Engineer: The target is an XRE family transcriptional regulator from Eubacteriales, and the site mixes small nonpolar side chains and cysteines with charges of both signs. How does a nanobody cover the greasy parts while accommodating the charges?

The target sequence is: MPIRYKVNIIAALKEAGYSTYKLRKEKLLGEATLQKFRNEELVSWDNIATVCQLLCCQPGDLMEYIPEQPHPQEGV

The starting nanobody is: QVQLQESGGGSVQAGGSLTLSCAASGYTFSRYIMGWFRQAPGKENEGVAAIGKAPSLTTYADSVKGRFTISRDNAKDTVYLRMNSLKPEDTAIYYCASWRIILFGEEGGRYWGQGTQVTVSS

Analyst: Everything here, structures and outcomes alike, is computed, and no binder has been made or measured. Numbering runs sequentially along each chain, with no antibody scheme. At the start, the binder's CDR3 lies along the target's Y5 to N8 and reaches E15, A16 and L55. Its CDR2 covers the target's C56 and C57, and binder K53 forms a salt bridge with target D61.

Engineer: How would L57H in CDR2, together with F104I in CDR3, change the interaction with the target?

Analyst: It is predicted to weaken it greatly. In the starting design, binder L57 rests against the target's C56 and C57, while F104 spans Y5 to N8 and makes a backbone-to-backbone hydrogen bond with K6. The candidate has no reliable docked arrangement, so its contacts can't be read. Histidine is more polar than leucine and isoleucine is smaller than phenylalanine, but this pair alone can't separate their effects. The starting design remains the template, the best so far on which edits are made.

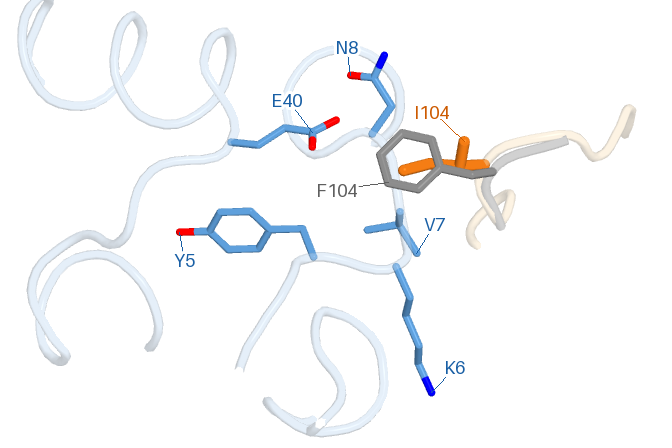
F104I is shown with target Y5, K6, V7, N8 and E40, with the old side chain gray, the new one orange and target residues blue. Here and below, any dashes link polar atoms that lie close in one sampled model; a bond that most other predictions lack is treated as absent in the text.

Engineer: Would ordering L103W, in CDR3, give me a better binder than I have now?

Analyst: No, a worse one, by the prediction. Binder L103 leans against target K6, and with tryptophan the complex can't be placed with confidence. The rigid double ring may be hard to accommodate beside that lysine. The template keeps its leucine.

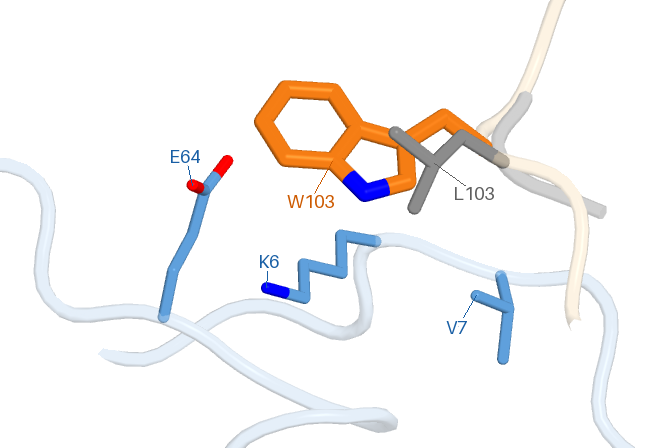
L103W is shown with target K6, V7 and E64.

Engineer: Relative to the template, is the candidate with I102V and L103R, both in CDR3, predicted to be tighter or looser?

Analyst: Tighter. Binder R103 keeps the leucine's contact with target K6 and adds a salt bridge to E64, though it also brings a positive charge near that lysine. Position 102 only grazes the target, at V7 and N8 before and at K6 and V7 after. The salt bridge is a plausible source of the gain, with arginine's flexible stem standing in for leucine, but neither edit is isolated. Both enter the template.

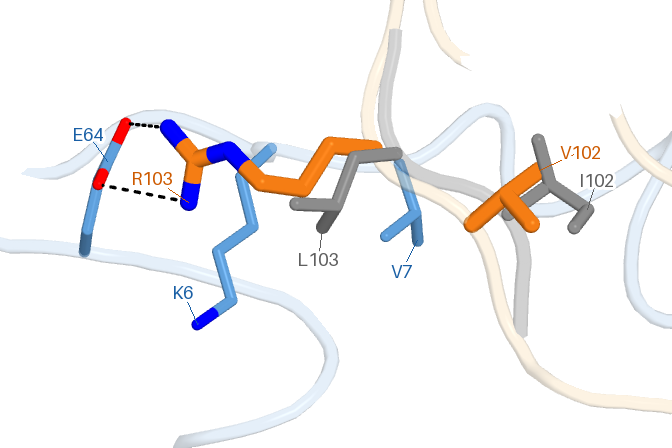
L103R and I102V are shown with target K6, V7 and E64.

Engineer: Is this binder improved by W99Y, in CDR3?

Analyst: It appears not; predicted binding worsens. Both rings sit against target A16, so the contact partners don't explain the difference. Perhaps tryptophan's broader face covers that helical patch more fully or supports the loop better. W99 stays.

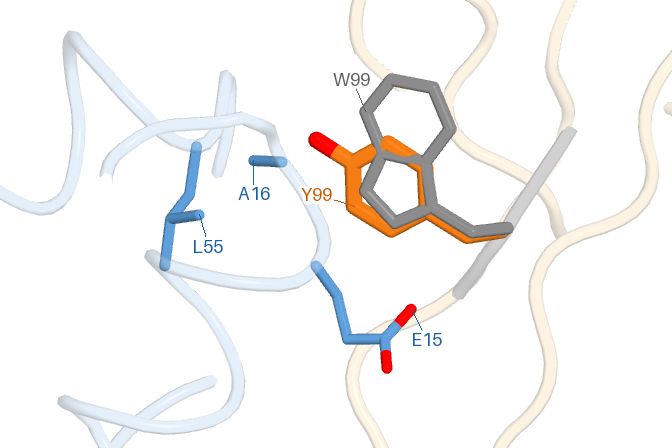
W99Y is shown with target E15, A16 and L55.

Engineer: Is R110V, in CDR3, a gain-of-affinity edit?

Analyst: Yes, computed affinity improves. Binder R110 touches target E15 and hydrogen bonds to its backbone, with no salt bridge despite the opposite charges. Valine keeps the touch and gives up the bond. Meanwhile, the backbone of binder G109 gains a hydrogen bond to E15, and F104 reaches target E40. The shorter side chain seems to let the loop settle differently. V110 joins the template.

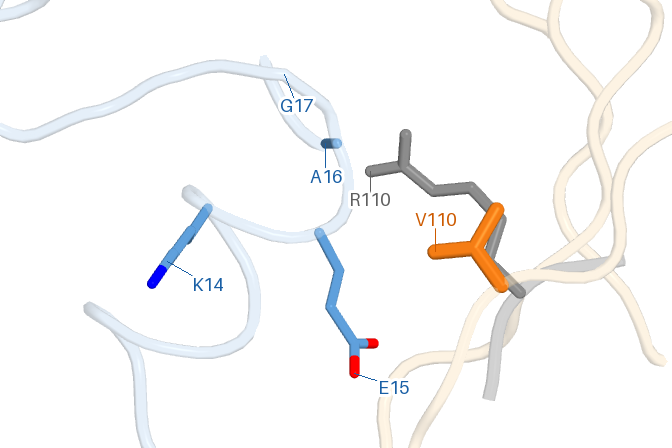
R110V is shown with target K14, E15, A16 and G17.

Engineer: What would I33W in CDR1, combined with I101P in CDR3, do to the interaction?

Analyst: It would weaken it severely, according to the model, which finds no dependable pose. In the template, binder I33 just brushes target L55, and I101 nestles among V7, L55 and C57. Tryptophan adds much bulk, while proline shortens the nonpolar reach and constrains the backbone. Either could be responsible, and neither is kept.

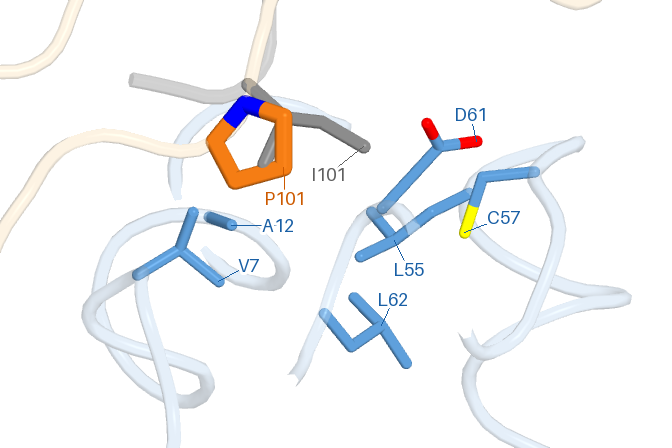
I101P is shown with target V7, A12, L55, C57, D61 and L62.

Engineer: Would ordering I33F on its own get me a better binder?

Analyst: No, it is expected to be far worse. The isoleucine's light contact with target L55 gives way to a complex with no trustworthy placement. A faint contact need not mean spare room: a ring here may crowd the target or the binder's own loops. That makes I33W suspect in the previous candidate and leaves the cost of I101P unknown. I33 stays.

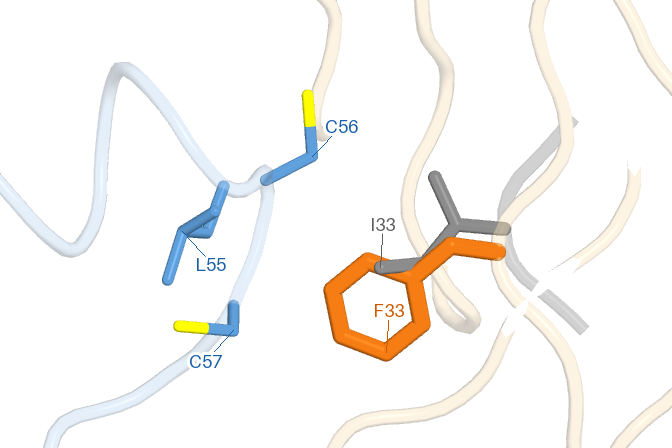
I33F is shown with target L55, C56 and C57.

Engineer: With W99K and F104V together in CDR3, is the candidate a tighter or a looser binder than the template?

Analyst: Much looser in the prediction, and its docking is too uncertain to interpret. The template sets binder W99 against target A16, and F104 against Y5 to N8 and E40. The edits remove both rings, putting a charge where one met a methyl group and a short branch in place of the other. Lost nonpolar coverage is a reasonable guess, though the blame can't be divided. The template is unchanged.

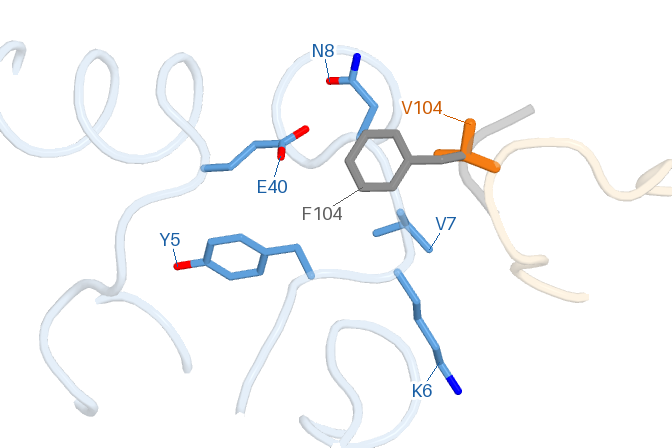
F104V is shown with target Y5, K6, V7, N8 and E40.

Engineer: Does A54D, in CDR2, improve this binder?

Analyst: It appears so, in the computed result. Neither alanine nor aspartate makes a lasting contact with the target, so the contacts don't explain the gain. Aspartate often suits turns and might steady the loop that carries binder K53, but that is conjecture. D54 is carried into the template.

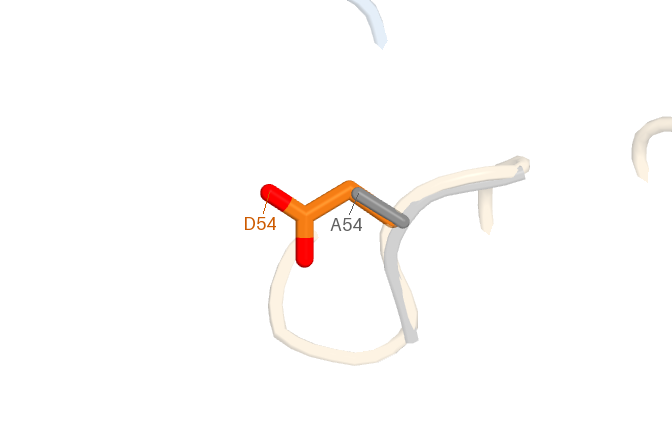
A54D is shown, with no target residue close enough to be drawn.

Engineer: Does F104P gain affinity?

Analyst: No, it sharply reduces predicted affinity. Proline only skims target K6 and V7, losing both the phenylalanine's broad contact and the backbone hydrogen bond with K6. It has no amide hydrogen to donate and restricts the backbone's shape, so it probably can't pair with this stretch of the target. F104 remains.

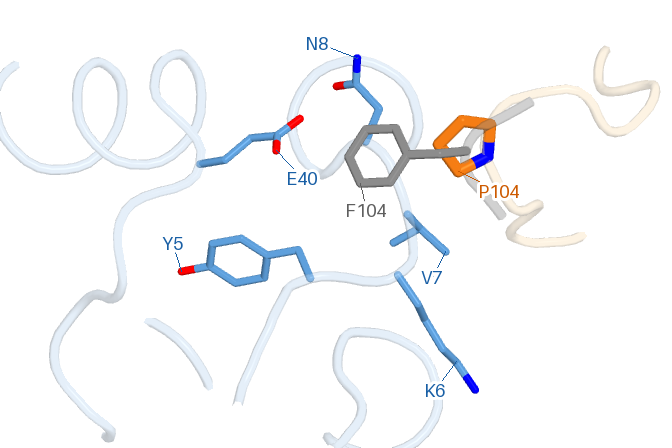
F104P is shown with target Y5, K6, V7, N8 and E40.

Engineer: How would T59L, in CDR2, alter the interaction?

Analyst: It likely wouldn't change it, going by the prediction. Binder T59 lies against target C56, whereas leucine meets Y18 and L54 instead. Elsewhere, the binder's framework residue F37 loses its contact with target A16. The new nonpolar contacts may simply offset the lost ones. The template keeps T59.

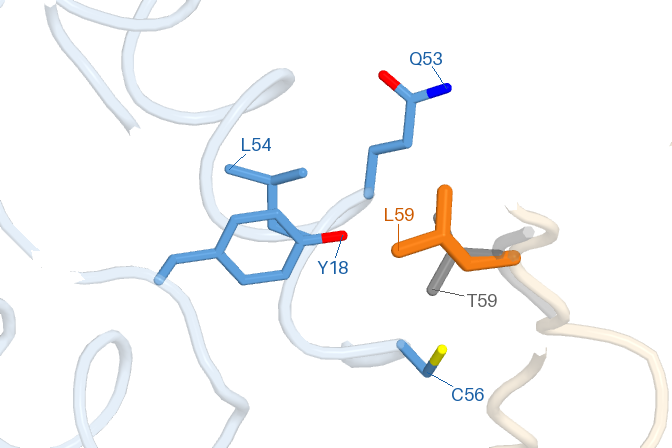
T59L is shown with target Y18, Q53, L54 and C56.

Engineer: If I order A50F with L57I, both in CDR2, do I get a better binder?

Analyst: No, the modelled binding is worse. Binder A50 hardly meets target C56, while phenylalanine reaches A16 and Y18. At binder position 57, isoleucine keeps C56 but trades C57 for Q58. The ring might displace the loop, or the differently branched isoleucine might fit the cysteines less well. The added contacts bring no net benefit, and both edits are dropped.

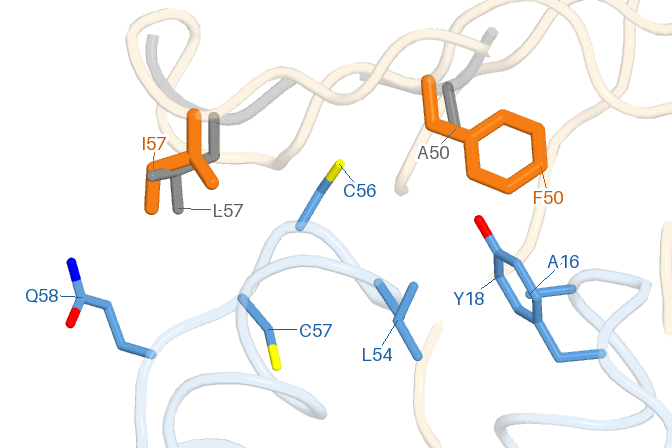
L57I and A50F are shown with target A16, Y18, L54, C56, C57 and Q58.

Engineer: Against the current template, is the V110R candidate tighter or looser?

Analyst: Looser, as computed. Arginine touches target E15 as valine does and recovers its hydrogen bond to that residue's backbone, and binder W99 now meets E15 too. But the bond from binder G109 to E15 disappears. This mirrors the earlier edit and suggests that the two bonds are alternatives, with the arrangement using G109 favored. V110 stays.

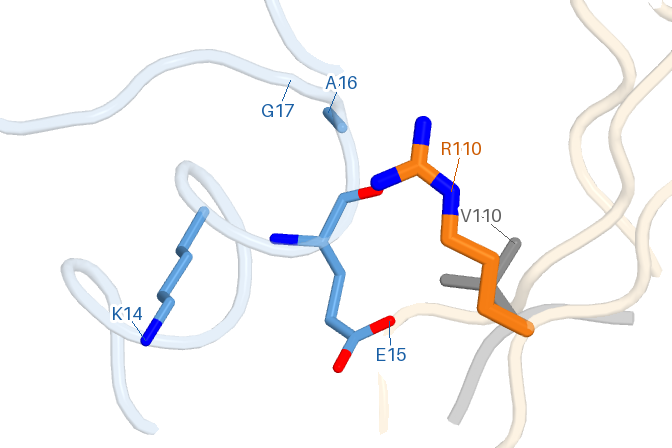
V110R is shown with target K14, E15, A16 and G17.

Engineer: Is the binder improved by V102T plus G109V, both in CDR3?

Analyst: It appears not; binding is predicted to decline. Threonine at 102 stays peripheral, brushing target K6, V7 and N8 as valine does, plus E15. At 109, valine loses the glycine's backbone hydrogen bond to E15 and has no stable contact. Glycine may permit a shape or close approach that valine can't, although a cost from threonine isn't excluded. Neither edit is adopted.

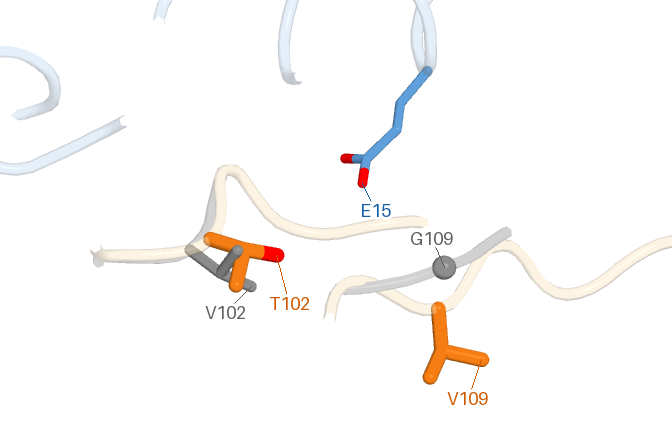
V102T and G109V are shown with target E15.

Engineer: Is W99V an edit that raises affinity?

Analyst: No, predicted affinity falls steeply. Valine loses the tryptophan's contact with target A16 and only grazes E15, and the hydrogen bond from binder G109 to E15 goes too. Alongside the smaller loss with tyrosine, this suggests that a large ring here both covers A16 and holds CDR3 in shape. The template retains W99.

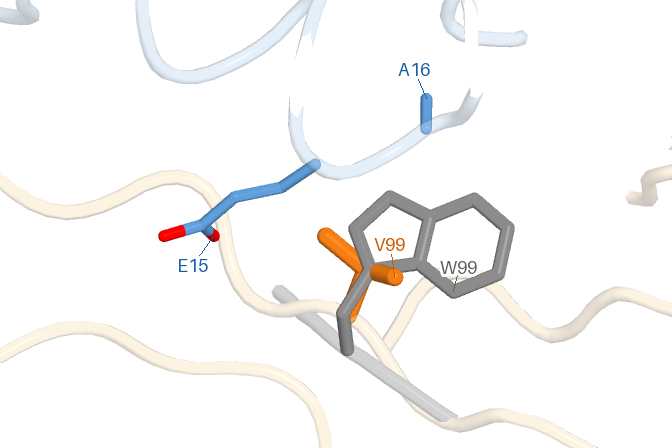
W99V is shown with target E15 and A16.

Engineer: How would F104I alone affect the interaction?

Analyst: It is expected to leave it about the same. Isoleucine gives up target Y5 and E40 but keeps K6, V7, N8 and the backbone hydrogen bond with K6. Given the proline result, backbone pairing and that central contact seem to matter more than aromaticity. It also points toward L57H as the trouble in the first candidate, though the template has changed since. F104 is kept.

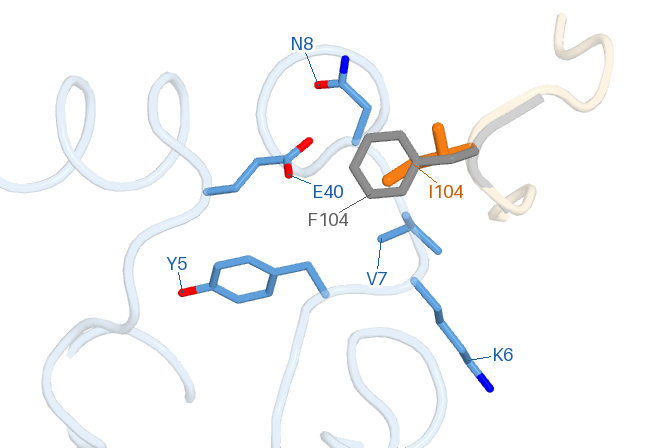
F104I is shown with target Y5, K6, V7, N8 and E40.

Engineer: Would ordering G52N, in CDR2, give me a better binder than the template?

Analyst: No, a worse one is predicted. Glycine just skirts target C56, and asparagine hydrogen bonds to its backbone. The binder's framework gains contacts too: F37 with target Y18, E44 in a salt bridge with K25, and N45 in a backbone hydrogen bond to K22. However, binder K53 loses its salt bridge to D61, and I101 loses C57. The added side chain seems to shift the nanobody, trading away more valuable contacts than it gains. G52 stays.

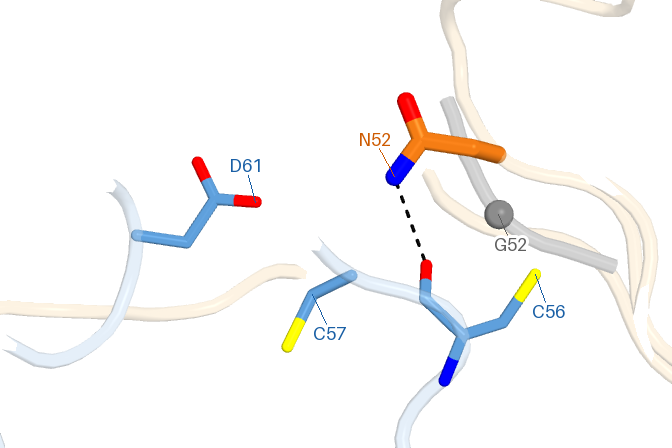
G52N is shown with target C56, C57 and D61.

Engineer: Which design comes out best overall?

Analyst: The template carrying A54D, I102V, L103R and R110V. It is predicted to bind far better than the start, with a confidently modelled interface.

Its sequence is: QVQLQESGGGSVQAGGSLTLSCAASGYTFSRYIMGWFRQAPGKENEGVAAIGKDPSLTTYADSVKGRFTISRDNAKDTVYLRMNSLKPEDTAIYYCASWRIVRFGEEGGVYWGQGTQVTVSS

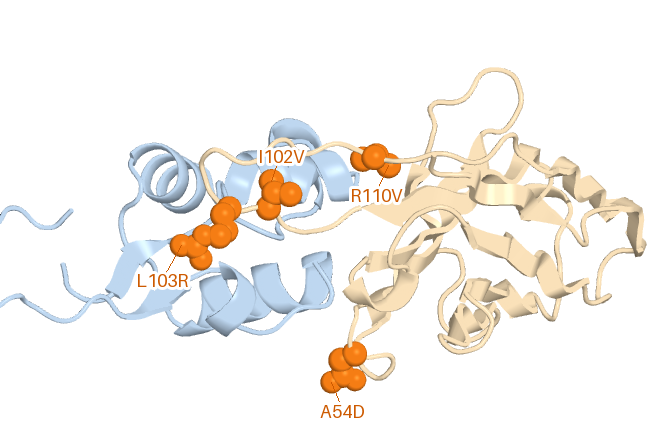
The whole final complex is shown with the target pale blue, the binder pale orange and the side chains that differ from the start as orange spheres.

Engineer: So what does this target want from a binder?

Analyst: In CDR3, the predictions favor tryptophan at 99 over target A16, and phenylalanine or isoleucine at 104, with the backbone bonded to K6. They favor valine over arginine at 110, beside a glycine at 109 that bonds to E15. Arginine at 103, reaching target E64, is favored in company with V102. Binder I101 supplies nonpolar contact with V7, L55 and C57, though it is never varied alone.

In CDR2, the favored design keeps L57 and T59 against target C56, K53 paired with D61, and the backbone of T58 bonded to Q53. Aspartate at 54 helps for reasons the contacts don't reveal. From the framework, F37 rests on target A16 and G17.

The predictions argue against aromatic bulk at binder position 33, tryptophan at 103, smaller side chains at 99, proline at 104 and asparagine at 52. They favor preserving the nonpolar core and backbone hydrogen bonds over adding contacts that displace them.